The target is a putative bacterial tRNA (cytidine(34)-2'-O)-methyltransferase.

Target sequence: MINIVLFEPEIPPNTGNIIRTCYSLGAKLHIIKPISFDLHPKYLRRYGAGRMLSDIRHEIHNSYDDFYKKYADRNIFYITRYGLKTYEKVDYNAEFKKNNDIWLMFGTESTGIPKKILASHIEKCLRIPMVSKMRSINLANSVCVIGYEVMRQLNWKDLSIYEVEKGKDFLLKNDFDKQTEC

Starting binder sequence: SYEEIERREIRIAQPVIDAHEERKERAREAGDDDEETMEAIDRAYLRAHRPVKRAFKRALRRLQ

Modelled complex:
């Protein structure tokens, strides 16, 4: 199970987009409070393209301490601009074999994961490479980048690798280059 | 209690959240929804949200 952990998320549309990404990955979403927005489907459903928190496995934690008390025995990676290793250099397949899980924490949009937490886990801090004048990328994009690299290393476990609805041969079976108008 | 403080702070934050959503909706309707514009709207939201978040955290600390 891939576990996506959001530390005190601040921007509701980002959380909504991440719900959709978790649905697509088959990942479990963890939200660490406090947060200042309502998680009720009424407020989030439009951002997740019809996917709601109830459509995915999820867990809400009242604090970082409550999360850590429960999952301190897990190997947690911290996605941060301060990582000394880029995210792709972890062998996620070897990590997955340990407990059948992967744990990825992402920080608050404004300030990231608290430095005290990062300093206690320096060897687990992972960087998304970017041009030198860039500080970070959007939270929902970060989750997508890291989540799909993990799944690539897990050989797309339980994901469809071909078009299902129209079939994998859809482009081969149809002559699109002769007719464009209906 | 934690739940009472949380309900109050969500209520206080709601106008800031509504304004953020309205600005994004207006940008999309105007066809002005490129990445740079949307990031600027997010930055303005975070600036307005910061004092609400600080007050929320102070209230939670007093619960101790």
């Amino acid at each position: 199970m891939i576990n996506i952990v959001l530390f005190e998320p601040e921007i509701p549309p980002n959380t909504g987009n991440i719900i959709r990404t978790c649905y697509s990955l088959g990942a479990k979403l963890h939200i660490i409070k406090p947060i200042s927005f309502d998680l009720h489907p009424k407020y989030l459903r439009r951002y997740g393209a019809g996917r709601m928190l109830s459509d995915i496995r999820h867990e809400i934690h009242n604090s970082y301490d409550d999360f850590y008390k429960k999952y301190a025995d897990r190997n947690i990676f911290y996605i941060t601009r301060y990582g000394l290793k880029t995210y792709e250099k972890v062998d996620y397949n070897a990590e997955f074999k340990k407990n059948n899980d992967i744990w990825l924490m992402f920080g608050t949009e404004s300030t990231g994961i608290p430095k005290k937490i990062l300093a206690s886990h320096i060897e687990k801090c992972l960087r998304i490479p970017m041009v030198s004048k860039m500080r970070s990328i959007n939270l929902a994009n970060s989750v997508c980048v890291i989540g799909y690299e993990v799944m690539r290393q897990l050989n797309w476990k339980d994901l469809s690798i071909y078009e299902v609805e129209k079939g994998k041969d859809f482009l081969l079976k149809n002559d699109f280059d002769k007719q464009t108008e209906c | 209690s934690y739940e009472e403080i949380e309900r109050r702070e969500i209520r206080i934050a709601q106008p800031v959240i509504d304004a953020h959503e309205e600005r994004k909706e207006r940008a999309r309707e105007a066809g002005d929804d490129d990445e740079e514009t949307m990031e600027a709207i997010d930055r303005a939201y975070l600036r307005a949200h910061r004092p609400v978040k600080r007050a929320f955290k102070r209230a939670l600390r007093r619960l101790q």

All structures and binding outcomes described here are computational predictions, not measurements.

## Candidate 1: D34S

Changing the binder's D34 to serine makes no appreciable predicted difference. The position lies in a loop, and neither side chain keeps a stable contact with the target. The starting design remains the baseline.

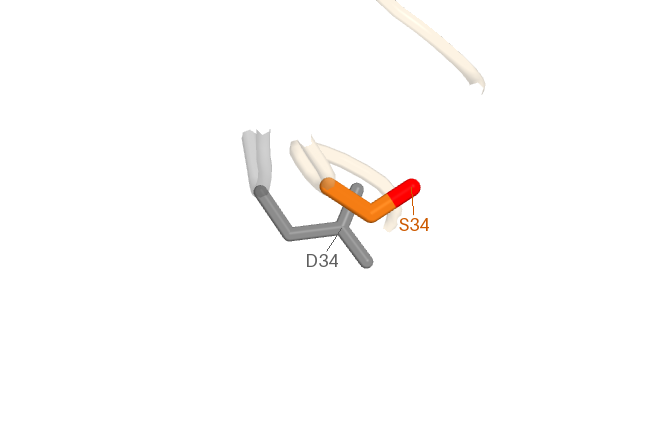
D34S, with no target residue near enough to draw; close-ups show old side chains in gray, new ones in orange and target residues in blue. Throughout, dashed lines are the polar contacts of just the one model drawn; only those that persist from model to model count as bonds in the text.

## Candidate 2: H49R

H49R, on the binder's helix 2, brings a large predicted loss. Histidine rests against target E10 and S36 and hydrogen-bonds to S36. Arginine keeps that bond and adds one to the E10 backbone, but no longer packs against S36. A compact ring may fit here better than a long, flexible chain.

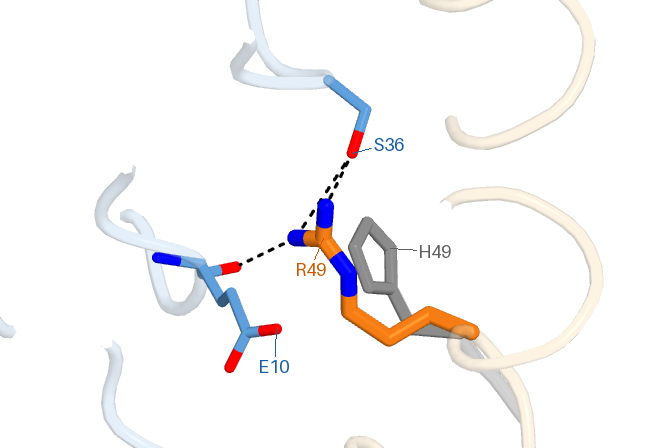
H49R beside target E10 and S36.

## Candidate 3: E6W, I17F

Together, E6W and I17F on helix 1 give a large predicted loss. Tryptophan trades a salt bridge with target K33 for contacts with the target's D38 and I35 backbone. Phenylalanine keeps target P12 but exchanges F37 for P13. Binder D42 and Y45 also lose packing against target I11 and E10, respectively, suggesting that the added bulk shifts the binder.

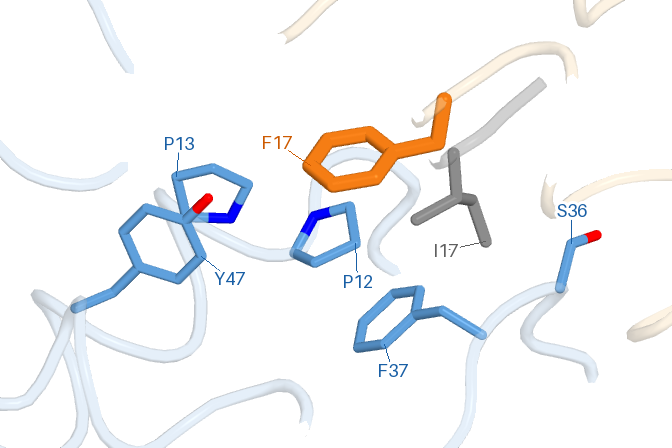
I17F with target P12, P13, S36, F37 and Y47.

## Candidate 4: Y45S

A large predicted loss follows from Y45S alone. On helix 2, tyrosine lies against target E10 and I11 and hydrogen-bonds to the E10 backbone. With serine, the binder cannot be placed reliably, probably because so short a side chain supplies neither the ring's surface nor its reach.

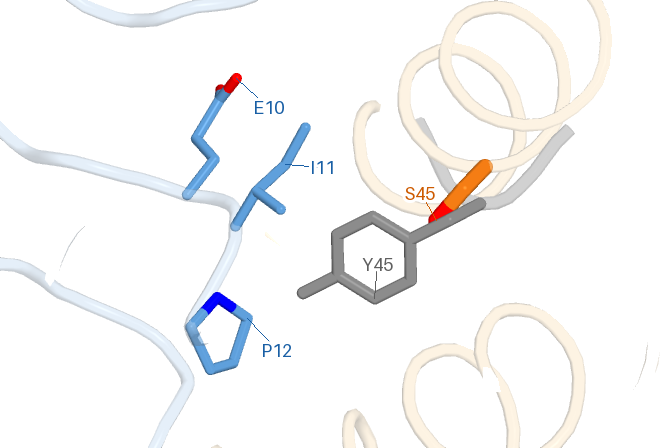
Y45S near target E10, I11 and P12.

## Candidate 5: A13G, K53S, F56Y

Combining A13G, K53S and F56Y produces a large predicted loss. Glycine gives up alanine's contact with target S36 and may loosen helix 1. Serine only grazes S36, forfeiting lysine's salt bridge to target E10. Tyrosine extends the contact at position 56 from target P34 to I35 and S36, while binder Y45 shifts its packing from target E10 to P12. The new contacts apparently do not compensate.

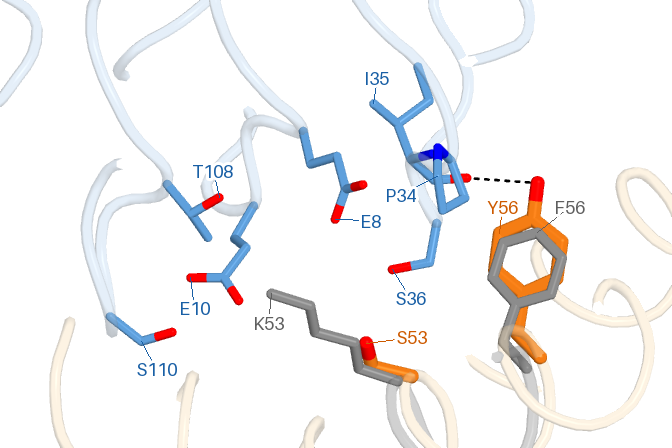
F56Y and K53S with target E8, E10, P34, I35 and S36.

## Candidate 6: E35D, K53E, F56Y

E35D, K53E and F56Y, all on helix 2, result in a large predicted loss. No dependable binding arrangement emerges. Binder E35 has no lasting target contact in the baseline, whereas K53 pairs with target E10. Repulsion from the reversed charge is a plausible cause, though it is not tested alone.

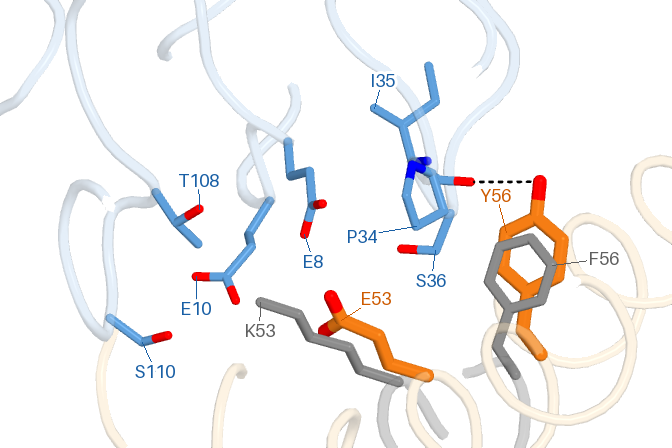
F56Y and K53E near target E8, E10 and P34.

## Candidate 7: E21Q, L46M

With E21Q and L46M, the predicted loss is large. On helix 1, glutamate forms a salt bridge with target R46 and a hydrogen bond with target Y47; neutral glutamine merely brushes them. On helix 2, methionine retains leucine's contacts with target I11, E109 and S110 but loses E10. Either change could contribute.

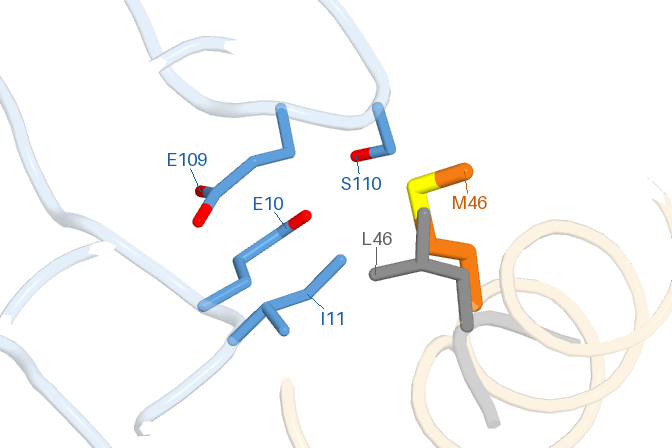
L46M among target E10, I11, E109 and S110.

## Candidate 8: L46M, F56Y, K57A

The helix 2 changes L46M, F56Y and K57A yield a large predicted loss. The binder's placement is too uncertain to assign new contacts. Alanine cannot reproduce lysine's salt bridge with target E8 and offers less surface to target P34, but the other changes also alter interface residues.

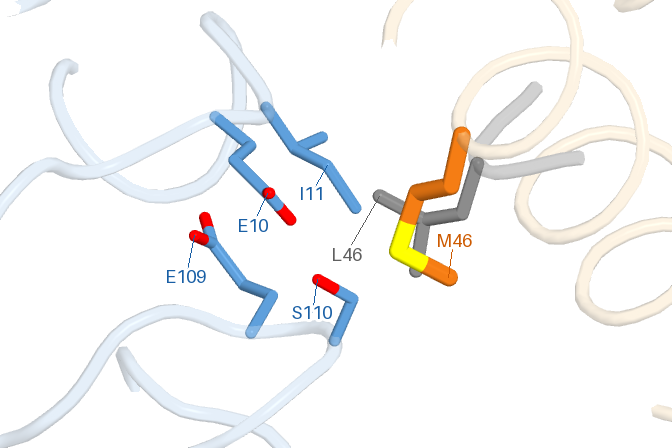
L46M beside target E10, I11, E109 and S110.

## Candidate 9: L46Y, F56W

Introducing L46Y and F56W leads to a large predicted loss. Both enlarge side chains that already meet the target, leucine at I11 and its neighbours and phenylalanine at P34. Crowding may be responsible, but no reliable complex is modelled to confirm it.

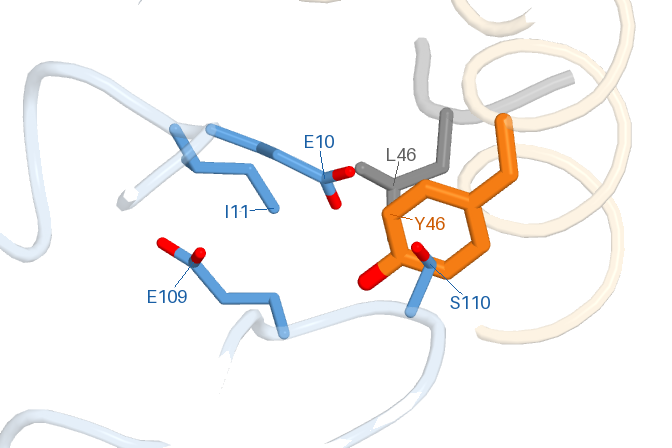
L46Y with target E10, I11, E109 and S110.

## Candidate 10: Y45R, K53N, L60W

For Y45R, K53N and L60W, the outcome is a large predicted loss. The changes remove the ring and the positive charge that engage target E10, and enlarge a helix 2 residue touching target P34. The binding arrangement is uncertain, as it is when Y45 alone is replaced.

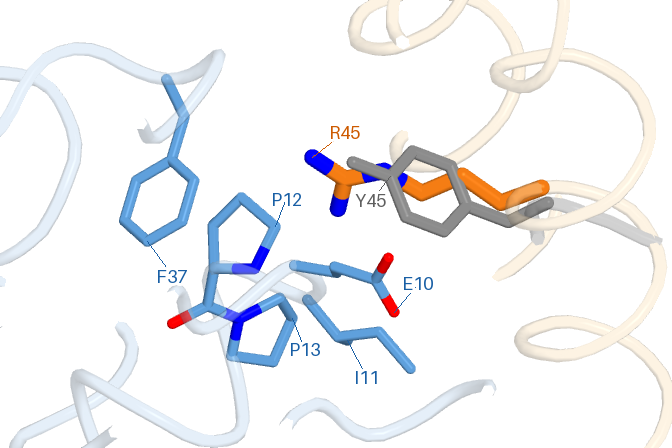
Y45R, overlaid on the baseline's pose, with target E10, I11, P12, P13 and F37.

## Candidate 11: A13L, E25Y, K53N

A13L, E25Y and K53N amount to a large predicted loss. Leucine preserves the contact with target S36, and helix 1 position 25 makes no sustained contact either way. Asparagine loses the salt bridge to target E10, and binder L46 loses target E109. The missing charge is a likely contributor, since every candidate replacing K53 so far fares poorly.

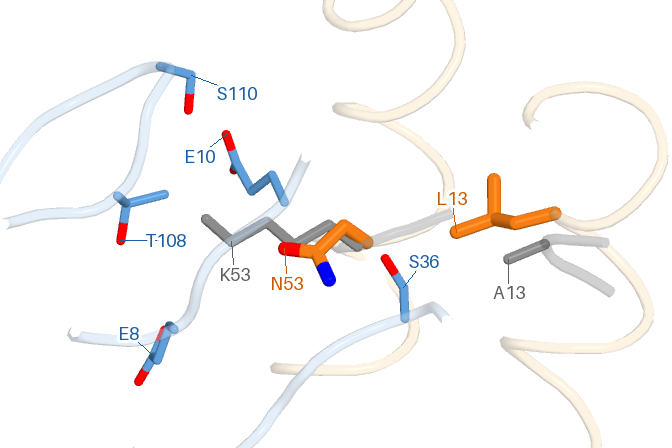
K53N and A13L near target E8, E10 and S36.

## Candidate 12: E9F

E9F, on helix 1, gives a predicted gain. Glutamate has no persistent target contact, and phenylalanine only skims target S36, so the contacts explain little of the result. This candidate becomes the baseline.

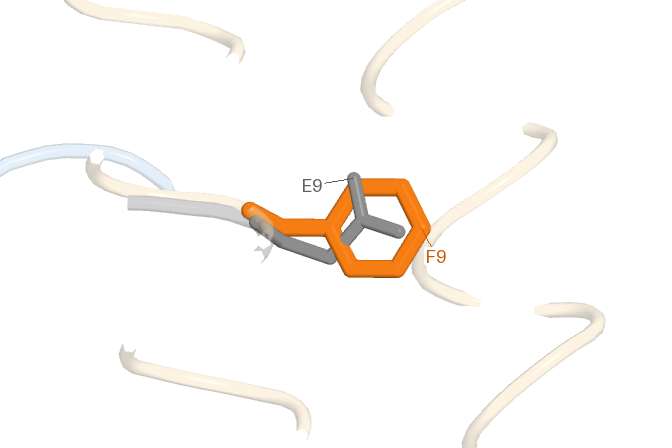
E9F, with no target residue close enough to be shown.

## Candidate 13: E6Q, I17F

Adding E6Q and I17F causes a large predicted loss. Glutamine replaces the salt bridge to target K33 with a hydrogen bond to the target's I35 backbone, and phenylalanine loses target F37. Binder F56 picks up target S36, but binder Y2, A13 and Y45 lose interactions with target N62, S36 and E10, respectively. As in candidate 3, the effects at positions 6 and 17 cannot be separated.

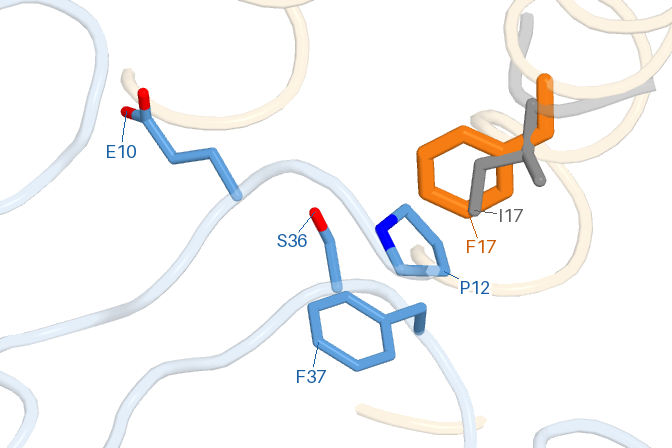
I17F with target E10, P12, S36 and F37.

## Candidate 14: H20S, E21D

A predicted gain comes from H20S and E21D on helix 1. Serine gives up only a faint contact with target I11. Aspartate, unlike the earlier glutamine, keeps the negative charge and the interactions with target R46 and Y47. Binder D18 now also forms a salt bridge with that arginine, which may explain the gain. Both changes enter the baseline.

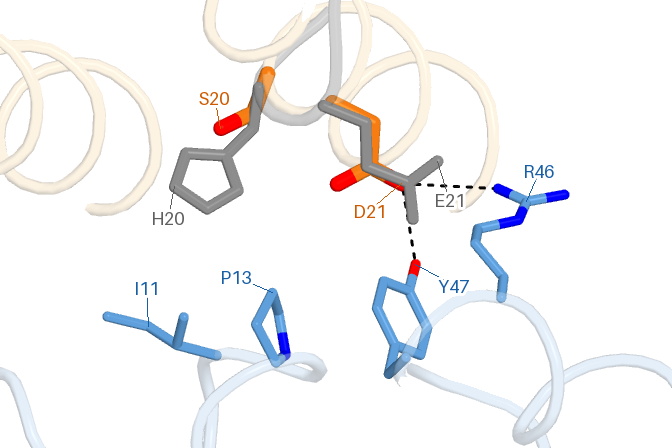
E21D and H20S with target I11, P13, R46 and Y47.

## Candidate 15: Y2R, F56H, K57Y

Y2R, F56H and K57Y jointly deliver a predicted gain. At the start of helix 1, arginine largely abandons tyrosine's contacts with target K33 and N62. Histidine stays against target P34, as does the new tyrosine, which meets target E8 through packing and a hydrogen bond instead of a salt bridge. Binder L60 leaves P34, while binder F9 settles against target P34, I35 and S36. Better packing along this loop may account for the gain, and all three changes carry forward.

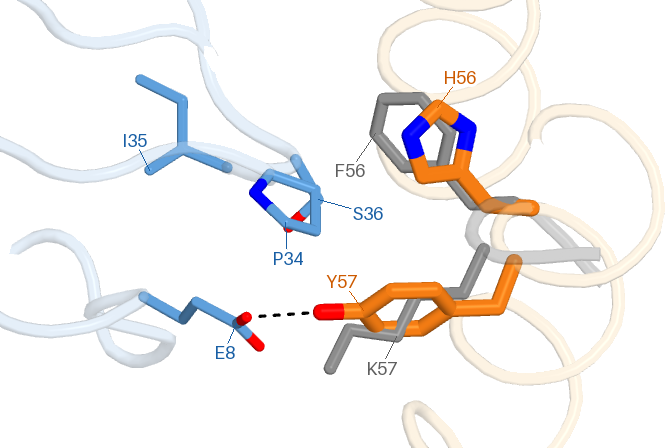
K57Y and F56H beside target E8, P34, I35 and S36.

## Candidate 16: D18Q, L46M, Y57K

Applying D18Q, L46M and Y57K gives a predicted loss. Glutamine drops the salt bridge to target R46, and methionine again loses target E10. Lysine restores the salt bridge to target E8, and binder R2 rests more fully against target N62, apparently without offsetting the lost contacts. The baseline is unchanged.

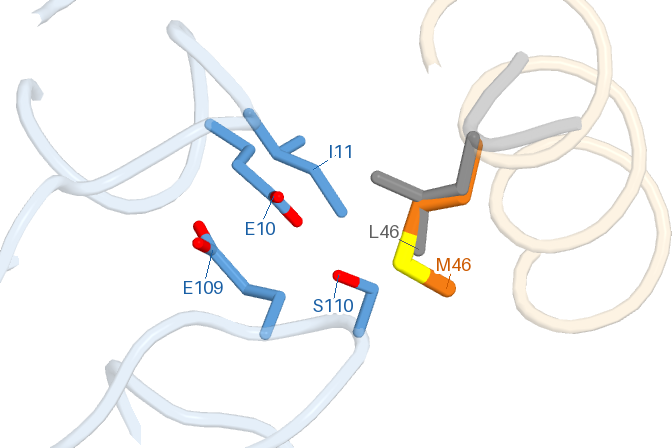
L46M next to target E10, I11, E109 and S110.

## Final design

Candidate 15 is the best design overall, carrying Y2R, E9F, H20S, E21D, F56H and K57Y. It shows a large predicted gain over the start, and its interface is modelled with confidence.

Final binder sequence: SREEIERRFIRIAQPVIDASDERKERAREAGDDDEETMEAIDRAYLRAHRPVKRAHYRALRRLQ

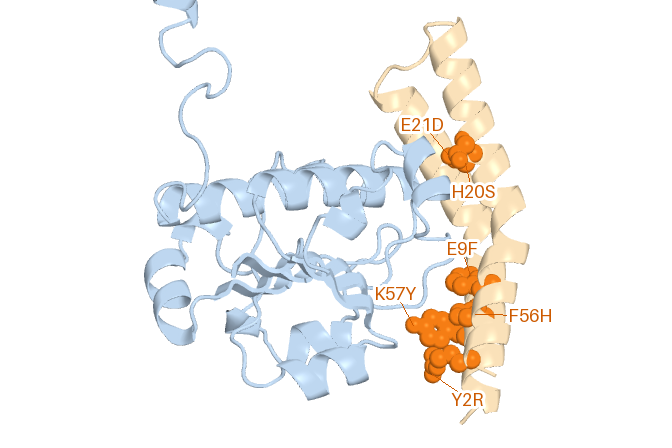
The final complex, with the target in pale blue, the binder in pale orange and side chains that differ from the start as orange spheres.

## What the predictions favor

Around target E10 and I11, the predictions favor a tyrosine at binder position 45 that both packs and reaches the backbone, and a compact histidine at 49 that also bonds to target S36. These preferences have the firmest support, because each position is changed alone. Designs also fare best with leucine at 46 and lysine at 53, which in the final model pairs with target E8 and E10.

Along the target loop from P34 to D38, the favored design places rings at binder positions 9, 56 and 57 and isoleucines at 10 and 17. Binder acids meet the target's basic residues: E6 pairs with target K33, and D18 and D21 with target R46.

The predictions argue against shrinking Y45 or putting arginine at 49. On the weaker evidence of combined changes, they also disfavor neutralizing those acids, removing the positive charge at 53, and using phenylalanine at 17, methionine or tyrosine at 46, or tyrosine or tryptophan at 56.